# Minibinder design against an actinomycete phosphohistidine phosphatase

The binder covers a surface of this Actinomycetes phosphohistidine phosphatase where a helical patch of leucines, threonines and a glutamate meets an acidic loop, with an arginine close by. The structures and binding outcomes described here are model predictions, not experimental findings.

Target sequence: MRDRQRRLVTVRHAKSDRTAEVADHDRPLAARGRREAPSAGRWLREHEGPVDLVRCSTAVRARETGELLLPELAAAARVEHEPRLYGADIGELLALVRELPDEDRTVLLIAHNPGLEELVTLLTGTSVELKTSGIAVLSAPGGWSDADAGWASLESHVTPRPSETS

Starting binder: QRMSPEERERFLDEFARRMQEVRGRSRRERLRALYDFLDQNLPALRDFRFFRRIYRHMRSELRADQ

Predicted structure:
Amino acid sequence: MRDRQRRLVTVRHAKSDRTAEVADHDRPLAARGRREAPSAGRWLREHEGPVDLVRCSTAVRARETGELLLPELAAAARVEHEPRLYGADIGELLALVRELPDEDRTVLLIAHNPGLEELVTLLTGTSVELKTSGIAVLSAPGGWSDADAGWASLESHVTPRPSETS
Amino acid sequence: QRMSPEERERFLDEFARRMQEVRGRSRRERLRALYDFLDQNLPALRDFRFFRRIYRHMRSELRADQ
């Protein structure tokens, strides 16, 4: 009963509306982003399974991504909105990962580039391009407090999208 | 002087290989090994903002752990 494996799932928020006349933090999803975000949730249901905790940036585009993604998951997850994820650099992201509760084995972060891409590359050594609604799934043999360079392996990197039929 | 595309690819491949080699070691051991690799390859850091950032991060973590 001592399975210490941790899974970190990262999702870059869906496509935002750059024409909105609001502060950056409050910029909402574009129509395309609203169509695409549920596909990330369906992919996670089908390929990852249950998520214990979702940590989501407070930016409107991230919260809206979560609102569209979460209903698609295999089971309800505990959701925490985290202001520190908004515009987080790599050091801030590492601190947030290291603080994660030991009992949460699979954690989903919904956040922003470039920090997310840099975090994935640092933790796994594999460079990824994380597009909007894109997902990277990492697995680590050690606990959250051990997170830093070389901590994890990259298990999946995908950009789920709705049906491509024209 | 900037690296050629081939030189950049080799550096990235070597870094990825080093990351694989340290997996399973303690955090401090991983940081020391990877920091030493980057410190021995400082000219490459001019071509990669990411590696400049993680070089500074690793240095800071190693100093804070003292």
């Amino acid at each position: 009963m001592r399975d210490r494996q941790r899974r970190l799932v990262t999702v870059r928020h869906a496509k935002s509306d750059r024409t909105a006349e609001v502060a950056d933090h409050d910029r909402p999803l574009a129509a395309r982003g609203r169509r695409e975000a549920p596909s990330a949730g369906r992919w996670l249901r089908e390929h990852e399974g249950p998520v214990d905790l979702v940590r989501c940036s407070t930016a409107v585009r991230a919260r809206e991504t979560g609102e569209l993604l979460l209903p698609e998951l295999a089971a309800a997850a505990r959701v925490e909105h985290e202001p520190r994820l908004y515009g987080a650099d790599i050091g801030e992201l590492l601190a947030l990962v290291r603080e994660l509760p030991d009992e949460d084995r699979t954690v989903l972060l919904i956040a922003h580039n470039p920090g997310l891409e840099e975090l994935v590359t640092l933790l796994t050594g594999t460079s990824v391009e994380l597009k909007t609604s894109g997902i990277a799934v990492l697995s680590a043999p050690g606990g959250w407090s051990d997170a830093d360079a070389g901590w994890a392996s990259l298990e999946s990197h995908v950009t789920p999208r709705p049906s491509e039929t024209s | 002087q900037r690296m050629s595309p081939e030189e950049r690819e080799r550096f990235l491949d070597e870094f990825a290989r080093r990351m694989q080699e340290v997996r399973g070691r303690s955090r401090r051991e991983r940081l020391r090994a990877l920091y030493d690799f980057l410190d021995q390859n400082l000219p490459a850091l001019r071509d990669f903002r990411f590696f400049r950032r993680i070089y500074r991060h690793m240095r800071s973590e190693l100093r804070a752990d003292q």

The binder has three helices and 66 residues, and every higher residue number below belongs to the target. Each mutant is built on and compared with the incumbent, the best design so far, beginning with the starting binder.

## The helical patch and its surroundings

M19R/R25V/L34G changes M19 in helix 1, which rests on L122, G125, A149 and G150, loop residue R25, which grazes D146, and L34 in helix 2, which lies against A149. With these edits, predicted engagement is far worse than the incumbent's. No reliable pose emerges. A charge on a largely nonpolar surface and a helix-loosening glycine could each be responsible.

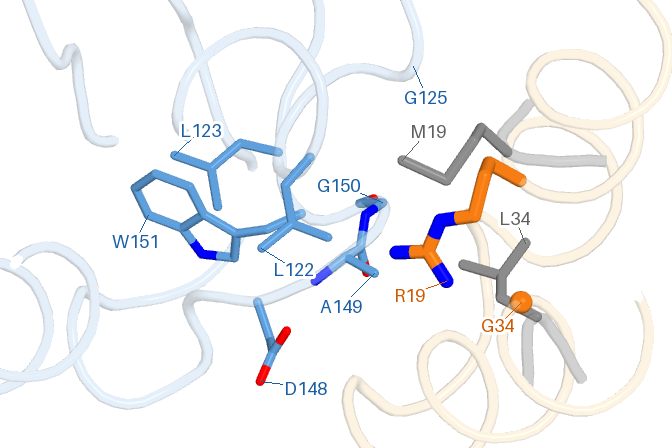
M19R and L34G overlaid on the incumbent's pose near L122, A149 and G150, with old side chains gray, new ones orange and target residues blue. Throughout, dashed lines are the polar contacts of just the one model drawn; the text counts only contacts that most of the models share.

H57L/E61R alters helix 3, where H57 touches L94 and hydrogen-bonds to D148, and E61, also near D148, forms a salt bridge with R98. Predicted binding is greatly weakened. Neither new residue keeps a steady contact. F15 gains T121, but M19 leaves L122 and R27 loses a backbone hydrogen bond to D146. Leucine cannot replace histidine's hydrogen bond, and arginine probably repels R98.

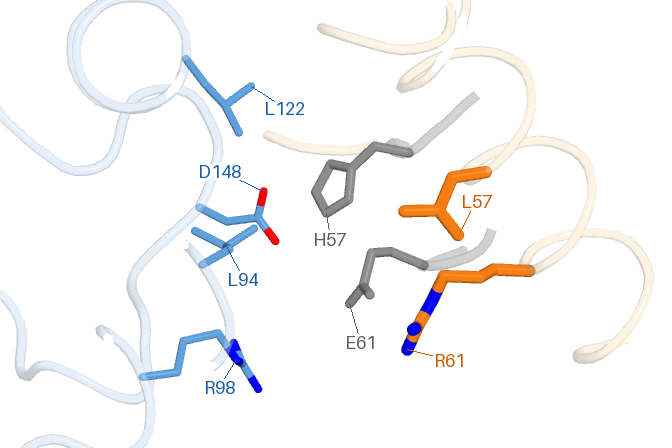
H57L and E61R beside L94, R98 and D148.

L12R/F50M/I54F changes L12 in helix 1, which has no steady contact, and two helix 3 residues: F50, against E118, T121 and L122, and I54, against L122. The result is predicted to be a much stronger binder and becomes the incumbent. F54 now spans all three target residues, M50 keeps E118 and T121, and R12 brushes S127, while M19 and L34 lose contact with L122 and A149, respectively. The ring may cover the patch better from position 54, though no edit is tested alone.

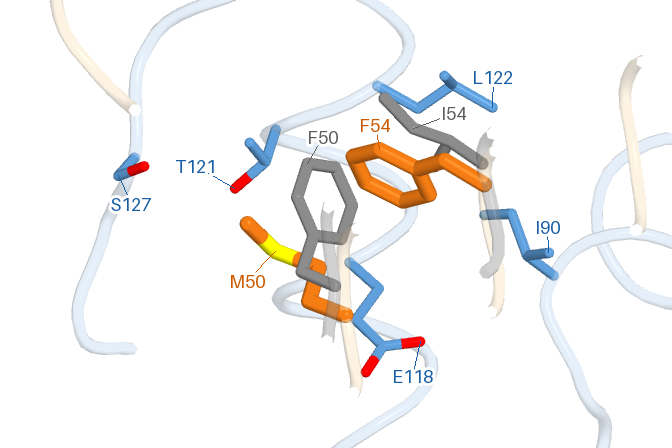
F50M and I54F against E118, T121 and L122.

## The charged contacts

R30F/R53K replaces R30 in helix 2, which pairs with D146, hydrogen-bonds to the backbone of D146 and A149 and rests on G150, along with R53 in helix 3, which pairs with E118. The target is predicted to be engaged far less well, and no dependable pose is found. Lysine keeps the charge, so the likelier cause is phenylalanine, which offers the loop neither charge nor hydrogen bonds.

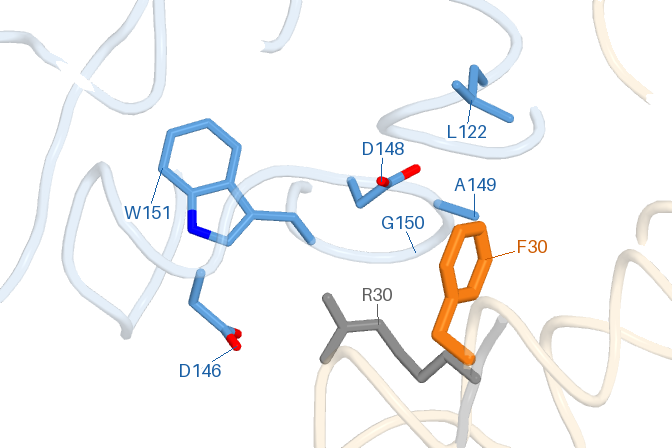
R30F overlaid on the incumbent's pose at D146, A149 and G150.

R12G/E61R removes the light touch of R12 on S127 and reverses the charge of E61, the partner of R98. Computed binding falls sharply, leaving no credible pose. E61R has now appeared in two different backgrounds with the same result, consistent with repulsion from R98.

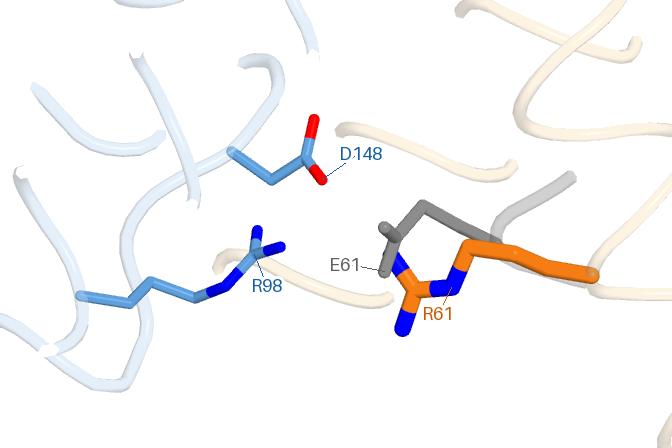
E61R overlaid on the incumbent's pose beside R98 and D148.

L31F/E61D enlarges L31, which sits on D148 from helix 2, and shortens the acid paired with R98. The mutant ends up a weaker binder in the model. F31 only skims D148, and D61 loses the salt bridge while staying near the like charge of D148. H57 loses its hydrogen bond, M19 and R23 lose G150, F15 gains T121 and G125, and R23 gains S153. Aspartate seems too short, although F31 may share the blame.

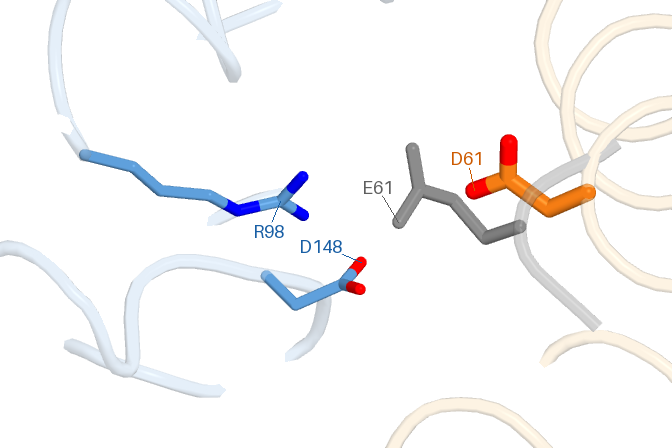
E61D with R98 and D148.

## The loop backbone and neighboring helix

M19G/R23Y/R27N changes M19, now against T124, G125, A149 and G150, loop residue R23, which hydrogen-bonds to the backbone of T124, G150 and A152, and R27 in helix 2, which lies on D146 and D148 near R98. Predicted engagement is far poorer, and the pose is uncertain. Tyrosine probably cannot reproduce arginine's spread of hydrogen bonds, and two positive charges disappear beside an acidic loop.

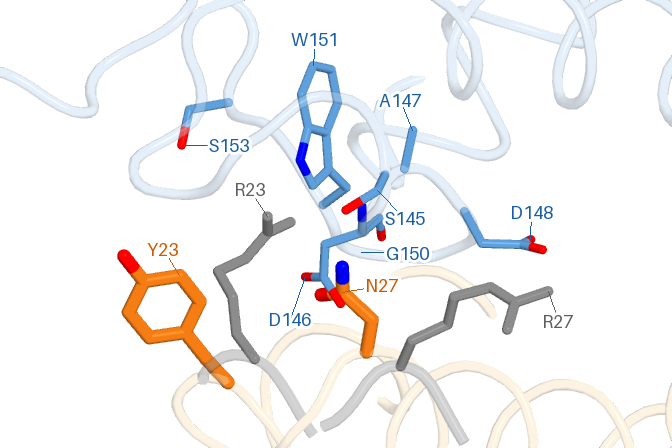
R27N and R23Y overlaid on the incumbent's pose near D146, D148 and G150.

R23N/R27Y replaces the same arginines, with their backbone hydrogen bonds and aspartate contacts, while retaining M19. Binding is predicted to be much weakened, again without a reliable pose. Losing this pair is therefore costly even without M19G, though their separate shares are unknown.

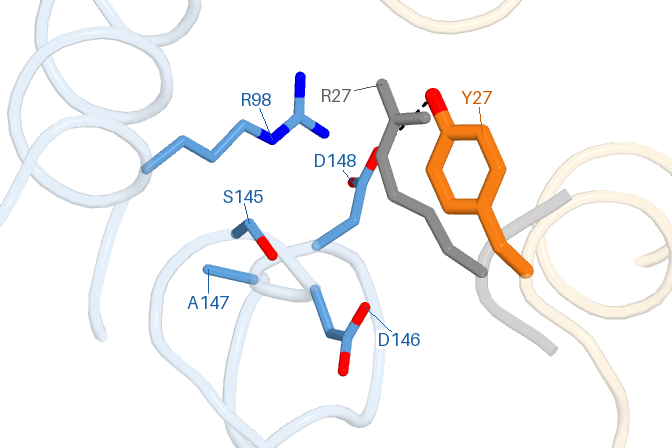
R27Y beside R98, D146 and D148.

F15K/M50K puts lysines in place of F15 in helix 1, which grazes T121, and M50, which rests on E118 and T121. The model makes this a far weaker binder and cannot place it with confidence. E118 might seem to invite a lysine, but losing nonpolar cover over T121, or disturbing the binder's own core, may outweigh that attraction.

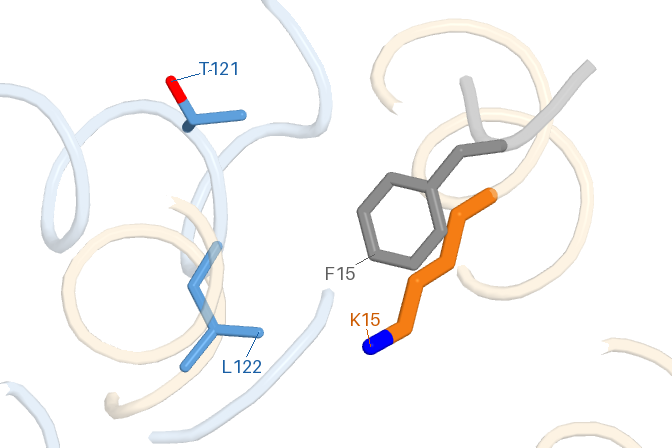
F15K overlaid on the incumbent's pose near T121 and L122.

R30F/F54M/E61D changes the arginine holding D146 and the loop backbone, the ring over E118, T121 and L122, and the partner of R98. Modelled engagement is far worse, with no trustworthy pose. R30F and E61D have both accompanied earlier losses, so little can be inferred about F54M.

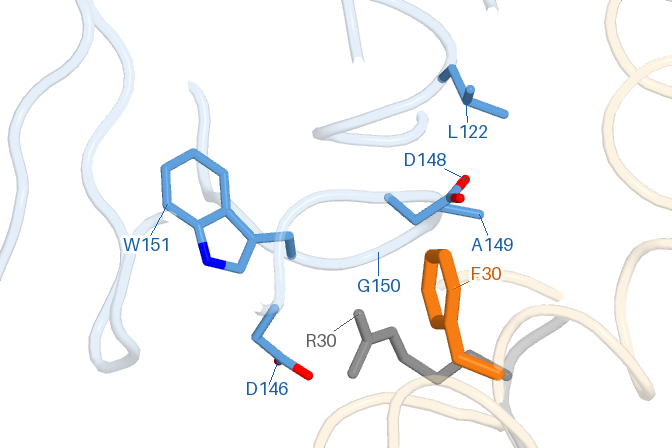
R30F overlaid on the incumbent's pose among D146, A149 and G150.

R23D/R30Q/E61Y replaces both arginines that bond to the loop backbone, plus the glutamate facing R98. Predicted binding drops steeply and no pose is settled. Aspartate likely repels the backbone carbonyls, and neither glutamine nor tyrosine can supply the original salt bridges.

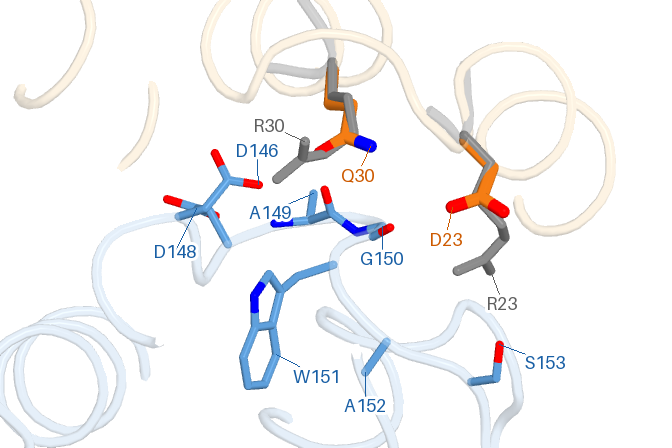
R30Q and R23D overlaid on the incumbent's pose near D146, G150 and A152.

## Binder helix 3

L31I/R53K/H57Y changes L31 on D148, R53 paired with E118, and H57 against L94 and D148. The mutant is expected to bind about like the incumbent, which stays. I31 keeps its contact and K53 its salt bridge, which points to R30F as the trouble in R30F/R53K. Y57 spreads over I90, G91, L94, L122 and D148 and hydrogen-bonds to R98 and D148. That may be offset by R27 and R30 letting go of D146.

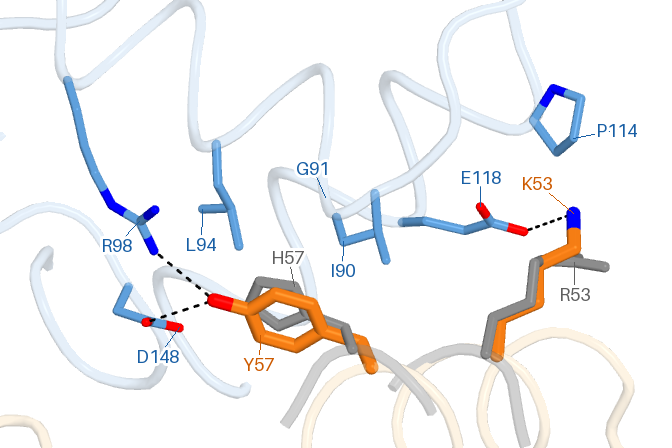
H57Y and R53K with I90, L94, R98, E118 and D148.

R12G/R53H removes the side chain brushing S127 and replaces the arginine paired with E118. Predicted engagement roughly matches the incumbent's, so neither edit is kept. G12 makes no steady contact, H53 rests on E118 and hydrogen-bonds to it, and R23 settles against G150. A hydrogen bond seems sufficient at 53. R12 looks dispensable, further implicating E61R in R12G/E61R.

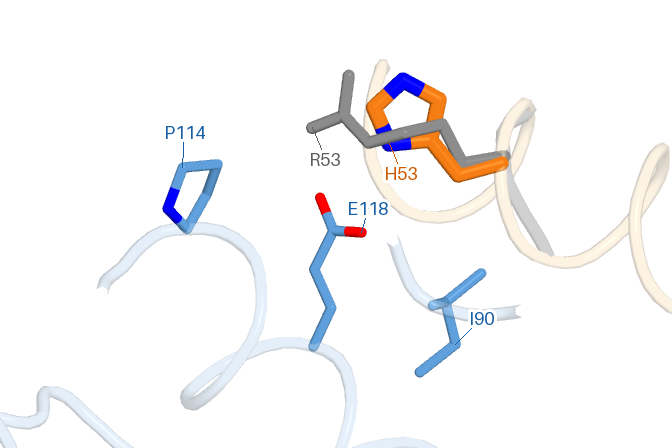
R53H near I90, P114 and E118.

L31F/R53L/F54A changes the leucine on D148, the partner of E118, and the ring covering E118, T121 and L122. Computed binding is greatly weakened, with no dependable pose. Alanine probably leaves the patch uncovered, leucine gives E118 no polar partner, and F31 may add to the cost.

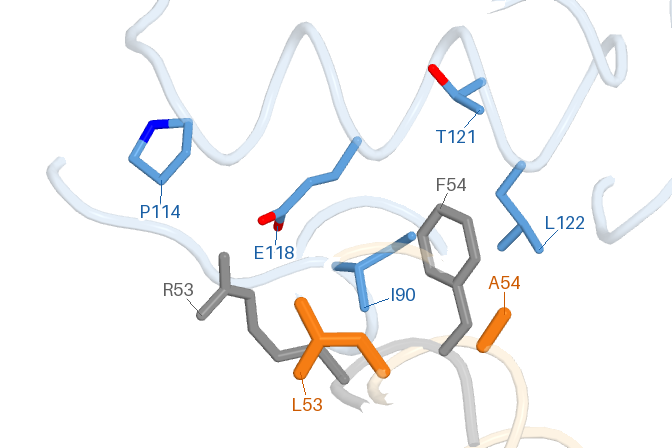
F54A and R53L at E118, T121 and L122.

## Between the helical patch and the acidic loop

M19A/R27K trims M19, which lies on T124, G125, A149 and G150, and swaps the arginine on D146 and D148 for lysine. The model rates this a stronger binder, and it becomes the incumbent. A19 only skims T124, G125 and G150, and K27 keeps the arginine's contacts, still near R98. F15 now rests on G125, and R23 on A152 and S153. Less bulk may let these neighbors settle closer, but the edits cannot be credited separately.

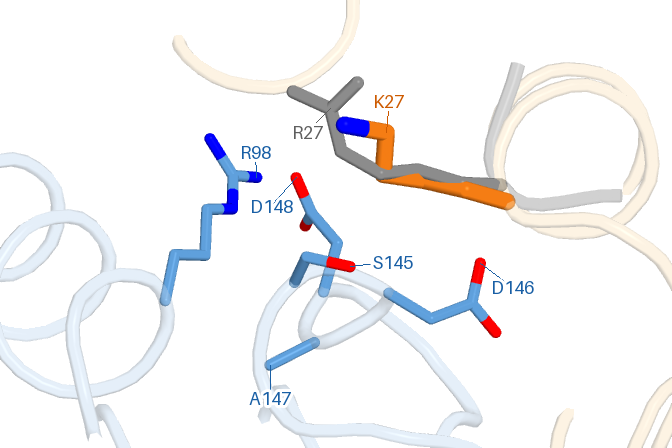
R27K beside R98, D146 and D148.

L31V/L34Q/F54H changes L31 on D148, L34, which is back on A149, and F54 on the helical patch. The target is predicted to be engaged about equally well, and the incumbent stays. V31 and Q34 keep their contacts, while H54 covers T121 and L122 and hydrogen-bonds to the E118 backbone. R12 gains firmer contact with S127, and H57 reaches I90. A polar ring apparently serves at 54 too.

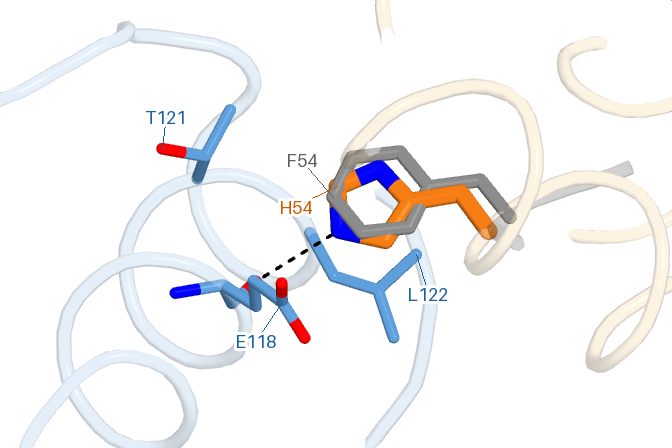
F54H against E118, T121 and L122.

R12M/R30E/E61G changes R12, which brushes G125 and S127, R30, which holds D146 and lies along A149, G150 and W151, and E61, paired with R98. Predicted binding is far weaker and the pose unresolved. Glutamate probably repels D146, while glycine leaves R98 without its partner.

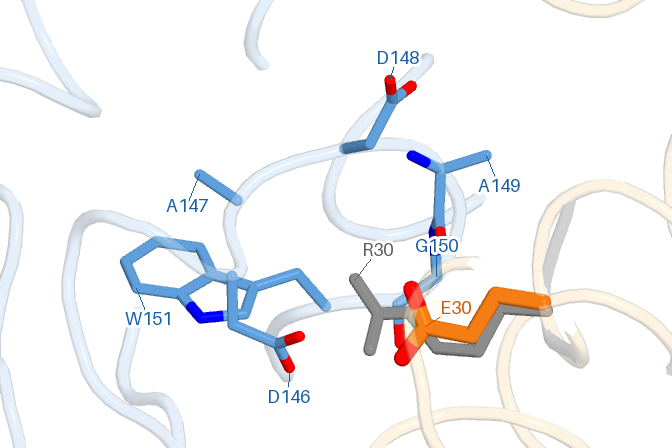
R30E overlaid on the incumbent's pose near D146, D148 and W151.

R25M/R30L/M50S replaces R25, which grazes D146, R30 with its bonds to the loop, and M50 on E118 and T121. This ends up a much weaker binder in the model, with no credible pose. Leucine cannot hydrogen-bond through its side chain, and serine is likely too small to cover T121.

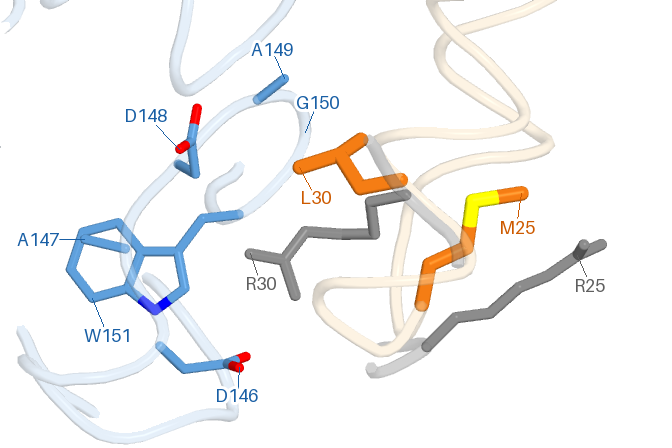
R30L and R25M overlaid on the incumbent's pose near D146, A149 and G150.

R25F/L34F/F54K changes R25 at the edge of D146, L34 on A149, and F54 over E118, T121 and L122. Predicted engagement is far worse, and no reliable pose emerges. Lysine may be a poor substitute for a ring over L122, and F34 may crowd A149. The effect of R25F cannot be separated.

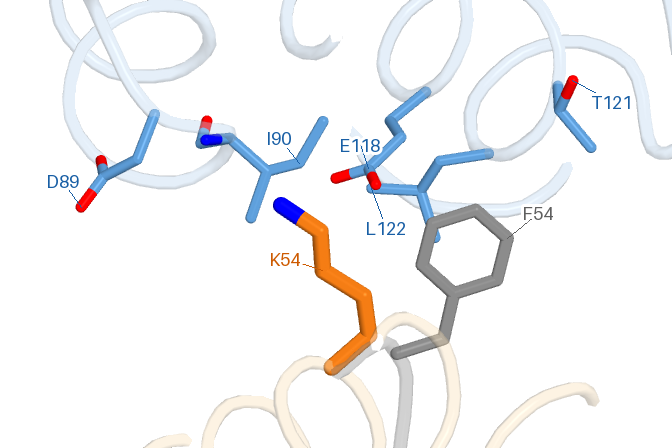
F54K overlaid on the incumbent's pose at E118, T121 and L122.

## What this surface wants

The best design carries L12R/M19A/R27K/F50M/I54F. It is predicted to bind far better than the starting binder, with a confidently modelled interface.

Final binder: QRMSPEERERFRDEFARRAQEVRGRSKRERLRALYDFLDQNLPALRDFRMFRRFYRHMRSELRADQ

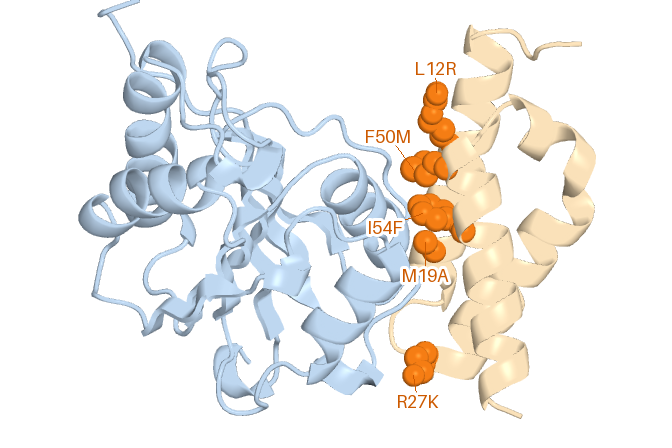
The final complex, with the target pale blue, the binder pale orange and side chains that differ from the start as orange spheres.

At the target's loop, the predictions favor arginines at binder positions 23 and 30 to hydrogen-bond to the backbone, and a positive residue at 27 beside D146 and D148. Every mutant replacing R23 or R30 fares far worse, though always with other edits present.

On the helical patch, they favor a ring at 54, phenylalanine or histidine, a sizeable nonpolar residue at 50, and arginine, lysine or histidine at 53 for E118. Histidine or tyrosine at 57 can bond to D148, and glutamate at 61 has the charge and reach for R98.

Position 12 appears permissive, 19 accepts alanine, 31 takes leucine, isoleucine or valine, and 34 takes leucine or glutamine. The predictions argue against acidic or nonpolar replacements for R23 and R30, shortening or reversing E61, and lysine or very small side chains at 50 and 54.